A histidine sits on a helix of our target, a bacterial thioesterase domain-containing protein, and the CDR3 loop of a nanobody gathers a tryptophan, a serine and a tyrosine around it. Every structure and every verdict on binding here comes from computation, not from experiment.

Here is the target: MSGHAEIPAGFAPLQSGGPFIQHNGPLYLRHEGSTVQFGFRVEQRHVNPMNNLHGGMMASFCDMLLPLSVHRKSSEVANRFLPTISLQIDYLAPAPLGAWVQGEAEPLRVTRSLVFAQGLVTADGVPCARVSGVFKIGPAVPPAAVE

And here is the starting nanobody: QVQLQESGGGLVQAGGSLRLSCAASGRIKKIYFMGWYRQAPGKEREFVATISDDGSTDYADSVKGRFTISRDNAKNTVYLQMNSLKPEDTAVYYCAALTWVSYLLNYRNEAHYEYWGQGTQVTVSS

A model of the two together, with the target as the first chain:
């Protein structure tokens, strides 16, 4: 599709979130009304031998999608580190090389020590993954260093 | 859902001062960050200053020591005191606000802010 190198309007790169995301990103966010969306462009370095998004990269994206969406939607855990306890992904369809992969997610339950969340991921508008996760509520993290 | 309205812009001689205000209204649960950006004719919008709900501040190098950002959380209002103004400070000044936080956001990055005002013109004559 034309515009494969383009990022959809309104999306901007996230801060790296450490060396792993710095290497495998960039990941992007966009505010849309009262919600937030996250995404990335599938590049050659992200694909499996069949030129579709590697399931491991999808998992890495989902592992960011859920905590960030929880930060946006739950003031109780705003800016808390959320280590992953479990991440369950149903891979519904391939996301081909060049696709814009995008997701939204929400908390289902916040307990004293855990967050349960779920999300849906599309590739060029077509559902490609369903995810759920359980996260531990970790310590507060200082605001990102100002550069 | 949140509307931002800037005020306090105008014409001032070099070396003078201005104070900008930006009031947030609408459906507001909490505003974690408020900030100021500016855009001179023919230039990209640039970061000026940001302030968190706990009072932590950050400034662009070009305005450090001359500009002071402050906020009144009860009124959801942010202020920018601009002293020692220079012709290079001439720009439209925009207020921005963000209603959530994450250690994965960059609070200098304009694209991470959800709400924007319409801007107020500041003109510094020599």
């Amino acid at each position: 599709m034309s515009g494969h190198a383009e990022i959809p309007a309104g999306f901007a790169p996230l801060q790296s979130g450490g060396p792993f995301i710095q290497h495998n990103g960039p990941l992007y966010l966009r505010h849309e009304g009262s919600t937030v969306q996250f995404g990335f462009r599938v590049e050659q370095r992200h694909v499996n031998p069949m030129n579709n998004l590697h399931g491991g990269m999808m998992a890495s994206f989902c592992d960011m999608l859920l905590p960030l969406s929880v930060h946006r939607k739950s003031s109780e855990v705003a800016n808390r580190f959320l280590p992953t306890i479990s991440l369950q992904i149903d891979y519904l369809a391939p996301a081909p090389l060049g696709a814009w992969v995008q997701g939204e997610a929400e908390p289902l339950r916040v307990t004293r020590s855990l967050v349960f969340a779920q999300g849906l991921v599309t590739a060029d508008g077509v559902p490609c993954a369903r995810v759920s996760g359980v996260f531990k509520i970790g310590p507060a993290v200082p605001p990102a260093a100002v550069e | 859902q949140v509307q931002l309205q800037e005020s306090g812009g105008g014409l001032v001689q070099a070396g003078g001062s201005l104070r900008l205000s930006c009031a947030a209204s609408g459906r507001i649960k909490k505003i974690y960050f408020m900030g100021w950006y500016r855009q001179a004719p023919g230039k990209e919008r640039e970061f000026v200053a940001t302030i968190s709900d706990d009072g932590s501040t950050d400034y662009a190098d070009s305005v450090k020591g001359r500009f002071t950002i402050s906020r009144d959380n009860a009124k959801n209002t942010v202020y920018l005191q601009m002293n020692s103004l220079k012709p290079e400070d001439t720009a439209v000044y925009y207020c921005a606000a963000l209603t959530w936080v994450s250690y994965l956001l960059n609070y200098r990055n304009e694209a991470h802010y959800e709400y924007w005002g319409q801007g107020t013109q500041v003109t510094v004559s020599s």

Numbering runs sequentially along each chain, with no antibody scheme, which makes that histidine the target's H71. Every change is to the binder, and each trial is compared with the current lead, initially this starting design.

We begin with E114L and Y115N, in CDR3. E114 lies against target H31 and forms a salt bridge with R72, while Y115 grazes target G33. The pair scores far below the current lead. No reliable pose emerges; losing the salt bridge is a plausible cause, though the two changes cannot be separated.

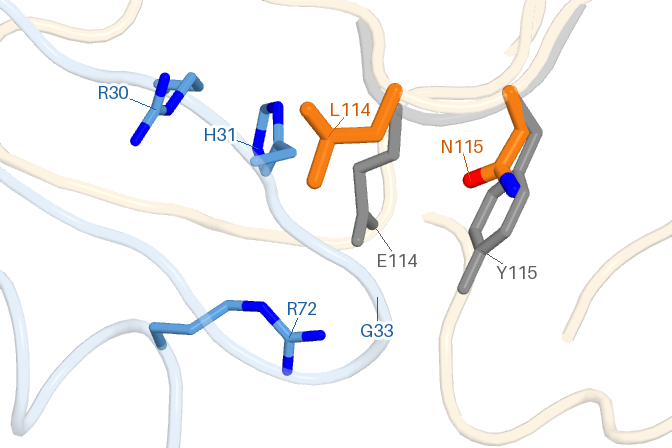
E114L and Y115N are overlaid on the earlier pose near target H31, G33 and R72, with old side chains gray, new ones orange and target residues blue. Throughout, dashed lines are the polar contacts of just the one model drawn; the description keeps to bonds found in a majority of the models.

L98V shortens a CDR3 leucine that only brushes target H31. This is computed to be strongly unfavorable. The binder's placement becomes uncertain, which so faint a contact does not explain.

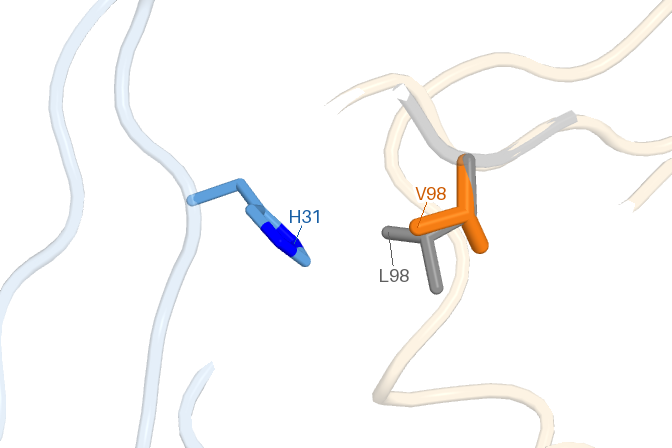
L98V is overlaid on the earlier pose beside target H31.

Further along the loop, L105F enlarges a side chain in light contact with target L14, Q15 and L29. It is predicted to diminish binding sharply. There is no convincing complex, perhaps because the rigid ring lacks room.

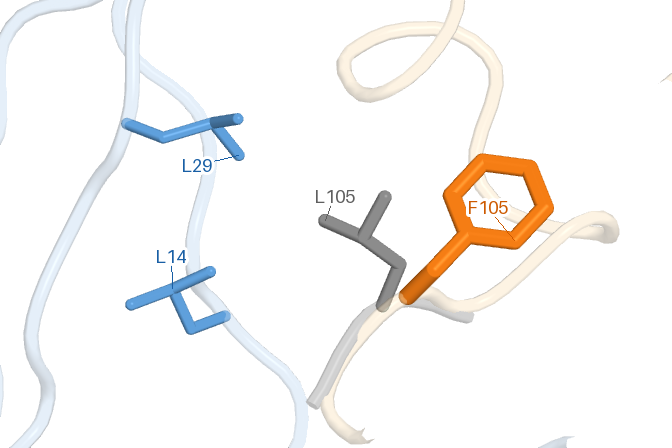
L105F is superimposed on the earlier pose near target L14 and L29.

W100 rests against target L29, H31, H71 and R72, and hydrogen-bonds to H31. Changing it with W100Q scores far below the current lead. The pose is unresolved; glutamine can hydrogen-bond, but presumably cannot replace the broad indole surface.

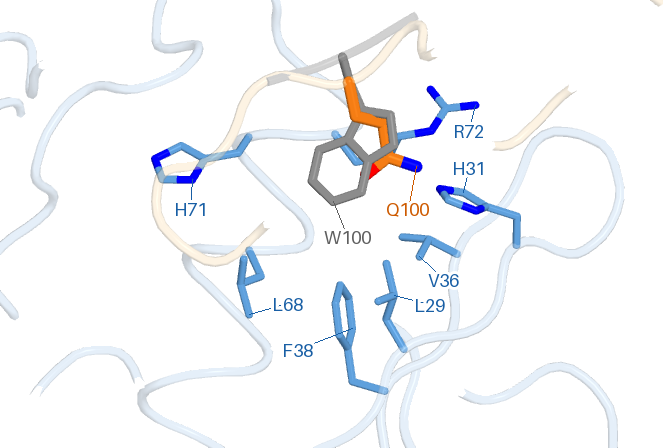
W100Q is overlaid on the earlier pose among target L29, H31, H71 and R72.

Y103F removes the hydroxyl from a tyrosine that contacts target H71, F81 and V141 and makes a backbone hydrogen bond to N79. The change is computed to be highly unfavorable. No dependable pose remains, suggesting that the hydroxyl matters, although these contacts do not show why.

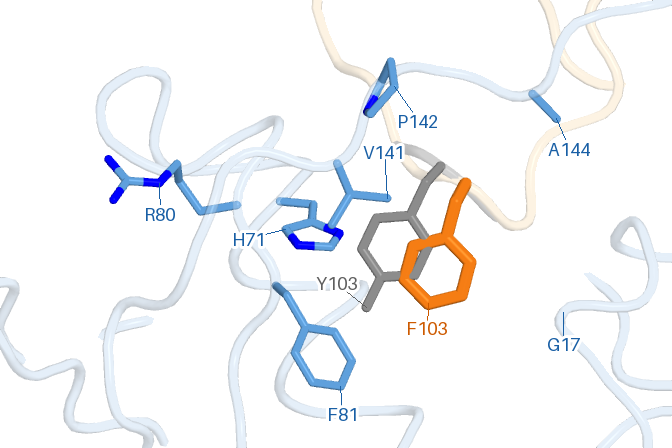
Y103F appears with target H71, R80, F81 and V141.

L104S replaces a leucine nestled against target G17, M64 and L68, its backbone bonded to that of Q15. Predicted binding is greatly diminished. The binder finds no clear position, probably because a small polar serine cannot cover this greasy patch.

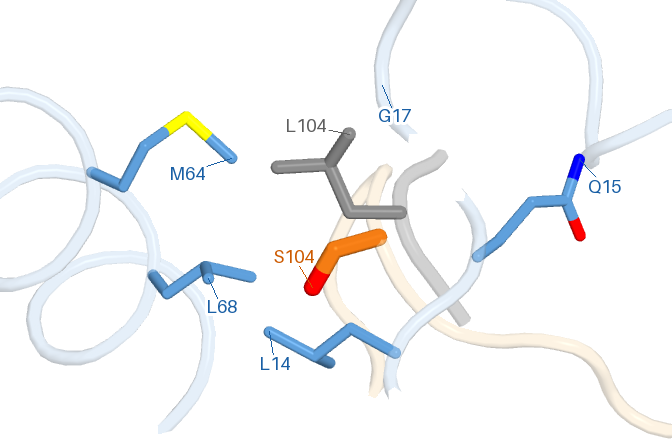
L104S is laid onto the earlier pose near target Q15, M64 and L68.

H112V replaces a histidine that touches target L14 and L29 and hydrogen-bonds to the backbone of P13. It scores above the current lead and is carried forward. V112 makes a backbone hydrogen bond to target H31, which loses its bond to binder W100. Meanwhile Y103 gains contact with target R80 and a hydrogen bond to the L82 backbone, and L104 reaches target P67. The smaller residue may let the whole loop reseat.

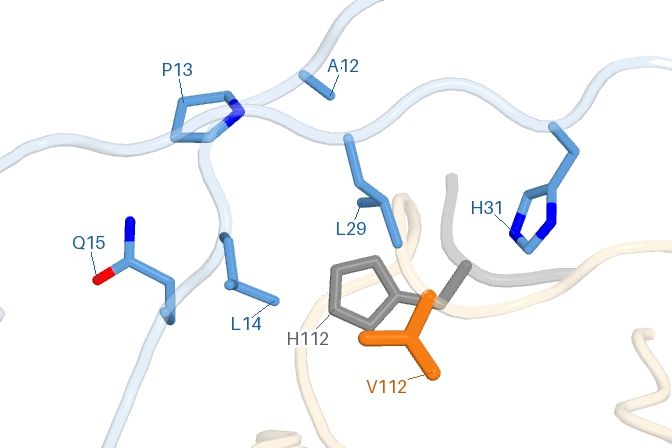
H112V is shown with target P13, L14, L29 and H31.

Now take R108M with A111I. R108 has no steady partner, while A111 touches target A12 and bonds through its backbone to H31. Together they are computed to be very unfavorable. The pose is uncertain; isoleucine might crowd that backbone bond, but losing the arginine could also matter.

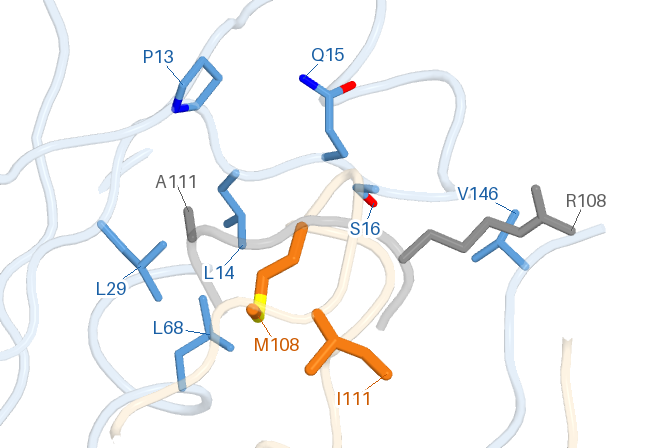
R108M and A111I are overlaid on the earlier pose near target P13, L14, Q15 and L29.

S102 sits against target H71 and hydrogen-bonds to it, and S102E puts a long acidic side chain there. This is predicted to diminish binding severely. No trustworthy complex forms, with size and charge both plausible causes.

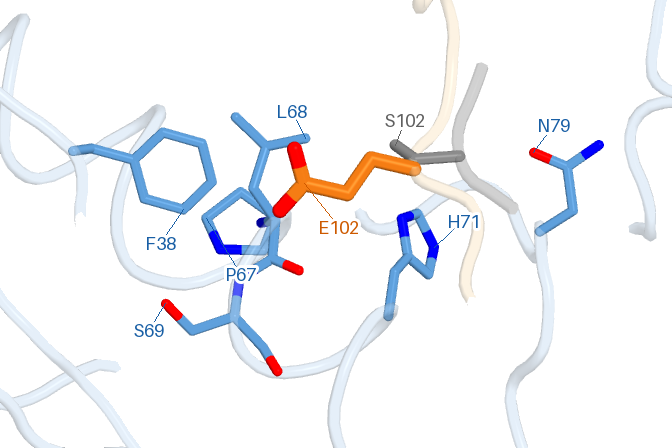
S102E is superimposed on the earlier pose beside target L68 and H71.

S102D offers the same target histidine a shorter acid. It scores far below the current lead. Again the placement is unclear, suggesting that even a short carboxylate fits poorly where the neutral hydroxyl sits.

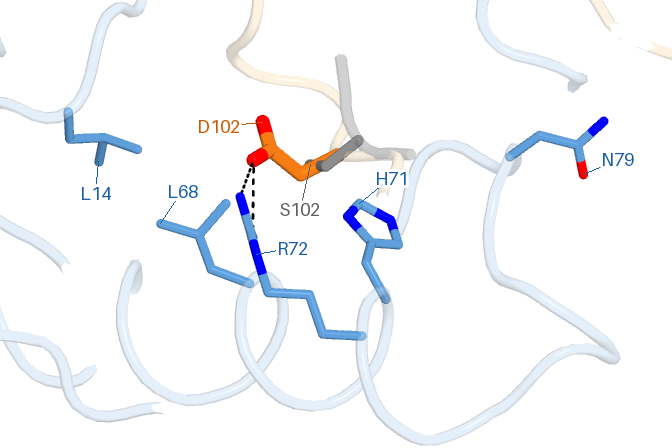
S102D appears among target L68, H71 and R72.

Y107W enlarges a CDR3 ring that just skims target P143. The change is computed to be unfavorable. Tryptophan spreads over target P143, A144 and A145, so added contact is no guarantee of a gain, and the contacts leave the loss unexplained.

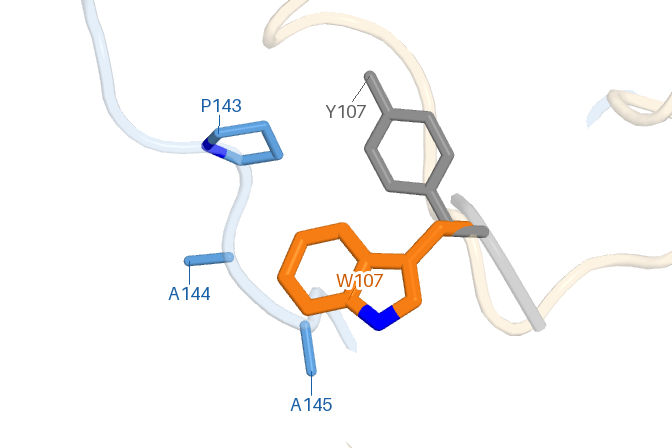
Y107W is drawn with target P143, A144 and A145.

W100F shrinks the ring that now lies against target L68, H71 and R72. The variant scores below the current lead. Phenylalanine meets target H31 and R72 but gives up L68 and H71, apparently spanning less of the helix.

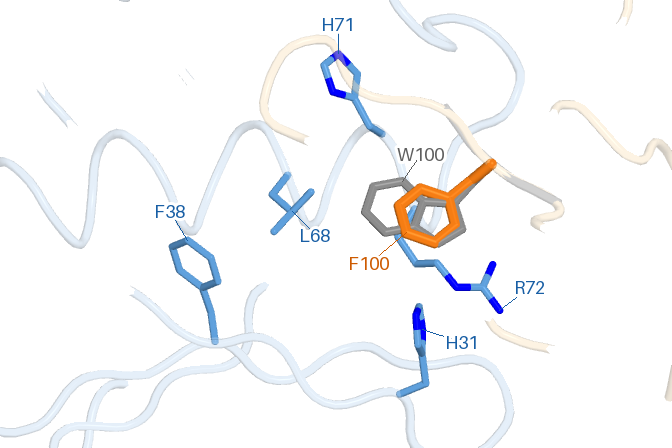
W100F is shown with target H31, L68, H71 and R72.

W100R instead brings a positive charge to those same helix contacts. It is computed to be strongly unfavorable. No reliable pose results. Repulsion from target R72 may contribute, though what all the replacements here share is the loss of the large ring.

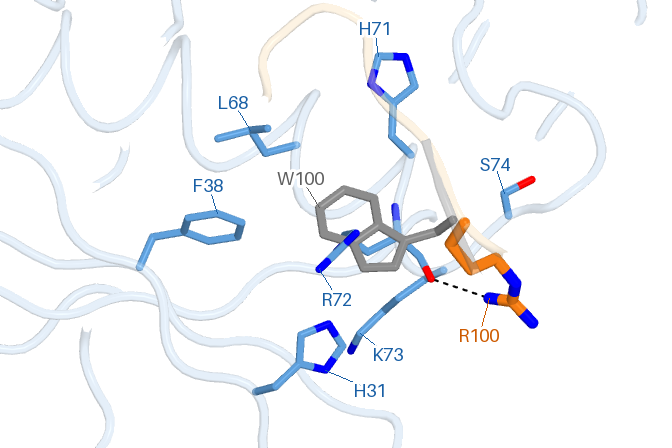
W100R appears near target L68, H71 and R72.

Next come D58E, in CDR2, and V112F. D58 grazes target V146, and V112 has its backbone bond to target H31. The combination is predicted to diminish binding. E58 has no lasting contact, while F112 keeps the bond and leans on target L14 and L29. Histidine touched those too, so a ring here may hinder the loop's seating, but D58E could equally be responsible.

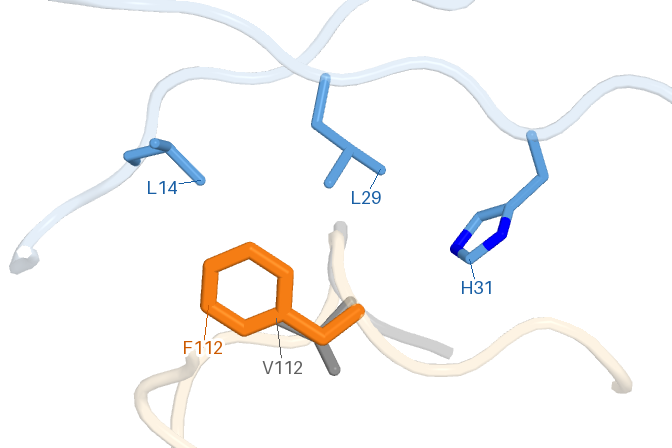
V112F is drawn beside target L14, L29 and H31.

F33Y, in CDR1, comes with S56Y, in CDR2. F33 rests on target P143, and S56 has no steady contact. The pair is computed to be favorable and gives us the current lead. Y56 now covers target P143 while Y33 only brushes it; binder Y32 gains contact with target A78, and binder N109 bonds to the target's L14 backbone. Aromatic rings stack well on proline, which may help, but neither change can be credited alone.

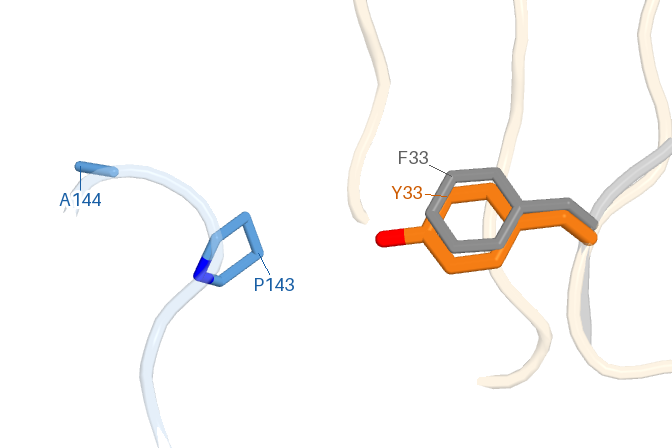
F33Y is shown near target P143 and A144.

Y103M replaces the ring lying among target H71, R80, F81 and V141, at a position hydrogen-bonded to N79 and the L82 backbone. It scores far below the current lead. The pose is unresolved. Like phenylalanine, methionine lacks the hydroxyl, so this pocket seems to need a polar tip as well as bulk.

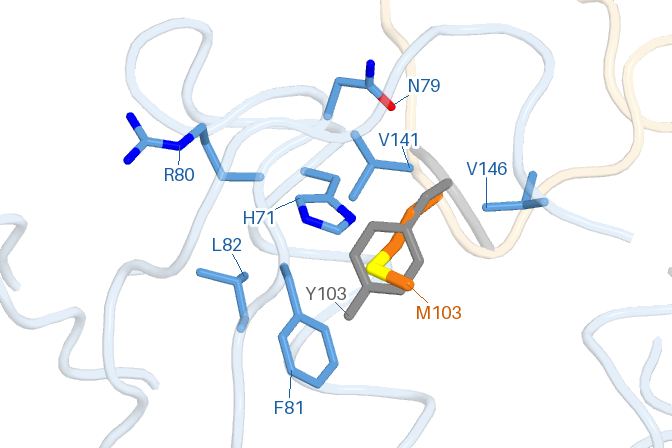
Y103M appears with target H71, F81, L82 and V141.

Consider Y32F with S102I. In CDR1, Y32 touches target A78, while S102 holds its hydrogen bond to target H71. These changes are predicted to diminish binding greatly. No clear placement survives. The earlier acids make the loss of serine the likelier cause, though Y32F is not tested alone.

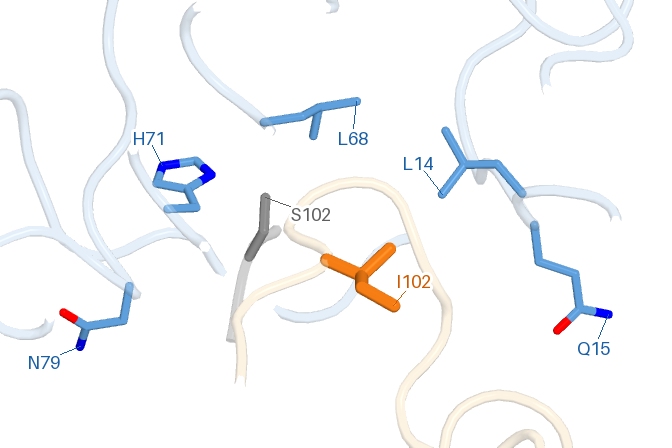
S102I is drawn among target L68, H71 and N79.

V101A trims a CDR3 valine that contacts target A78 and N79 and bonds backbone to backbone with N79. It is predicted to boost binding and is kept. A101 retains the bond without the packing, Y103 reaches target V146, and W100 loses contact with target H31. The backbone seems to do the work here, and a smaller side chain may ease the fit.

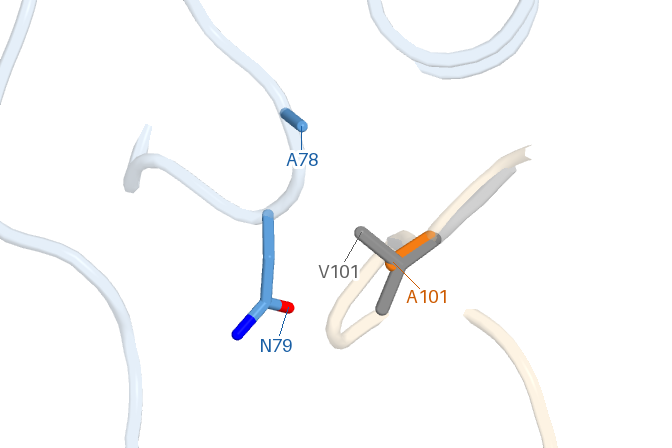
V101A is shown beside target A78 and N79.

The best design overall carries F33Y, S56Y, V101A and H112V. It scores far above the start, with a confidently predicted interface.

Here is its sequence: QVQLQESGGGLVQAGGSLRLSCAASGRIKKIYYMGWYRQAPGKEREFVATISDDGYTDYADSVKGRFTISRDNAKNTVYLQMNSLKPEDTAVYYCAALTWASYLLNYRNEAVYEYWGQGTQVTVSS

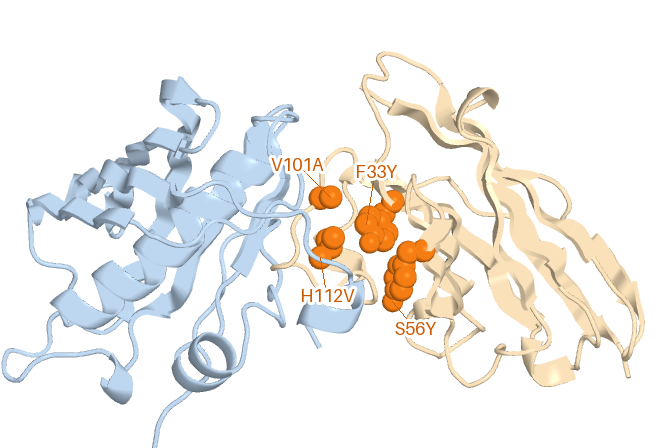
The final complex shows the target in pale blue and the binder in pale orange, with changed side chains as orange spheres.

So what does this target want? The predictions favor a CDR3 that surrounds target H71 with a broad tryptophan at 100, a small neutral serine at 102 and a tyrosine, hydroxyl included, at 103. They favor leucines at 104 and 105 against the hydrophobic patch around target L68, leucine retained at 98, and probably an acid at 114 facing target R72.

Compact side chains are preferred at binder positions 101 and 112, and perhaps 111, where the backbone makes the hydrogen bonds, and a tyrosine at 56 over target P143 may help. The predictions argue against charge or bulk at 102, against giving up the ring at 100 or 103, and against enlarging 105 or 107 simply to touch more of the target.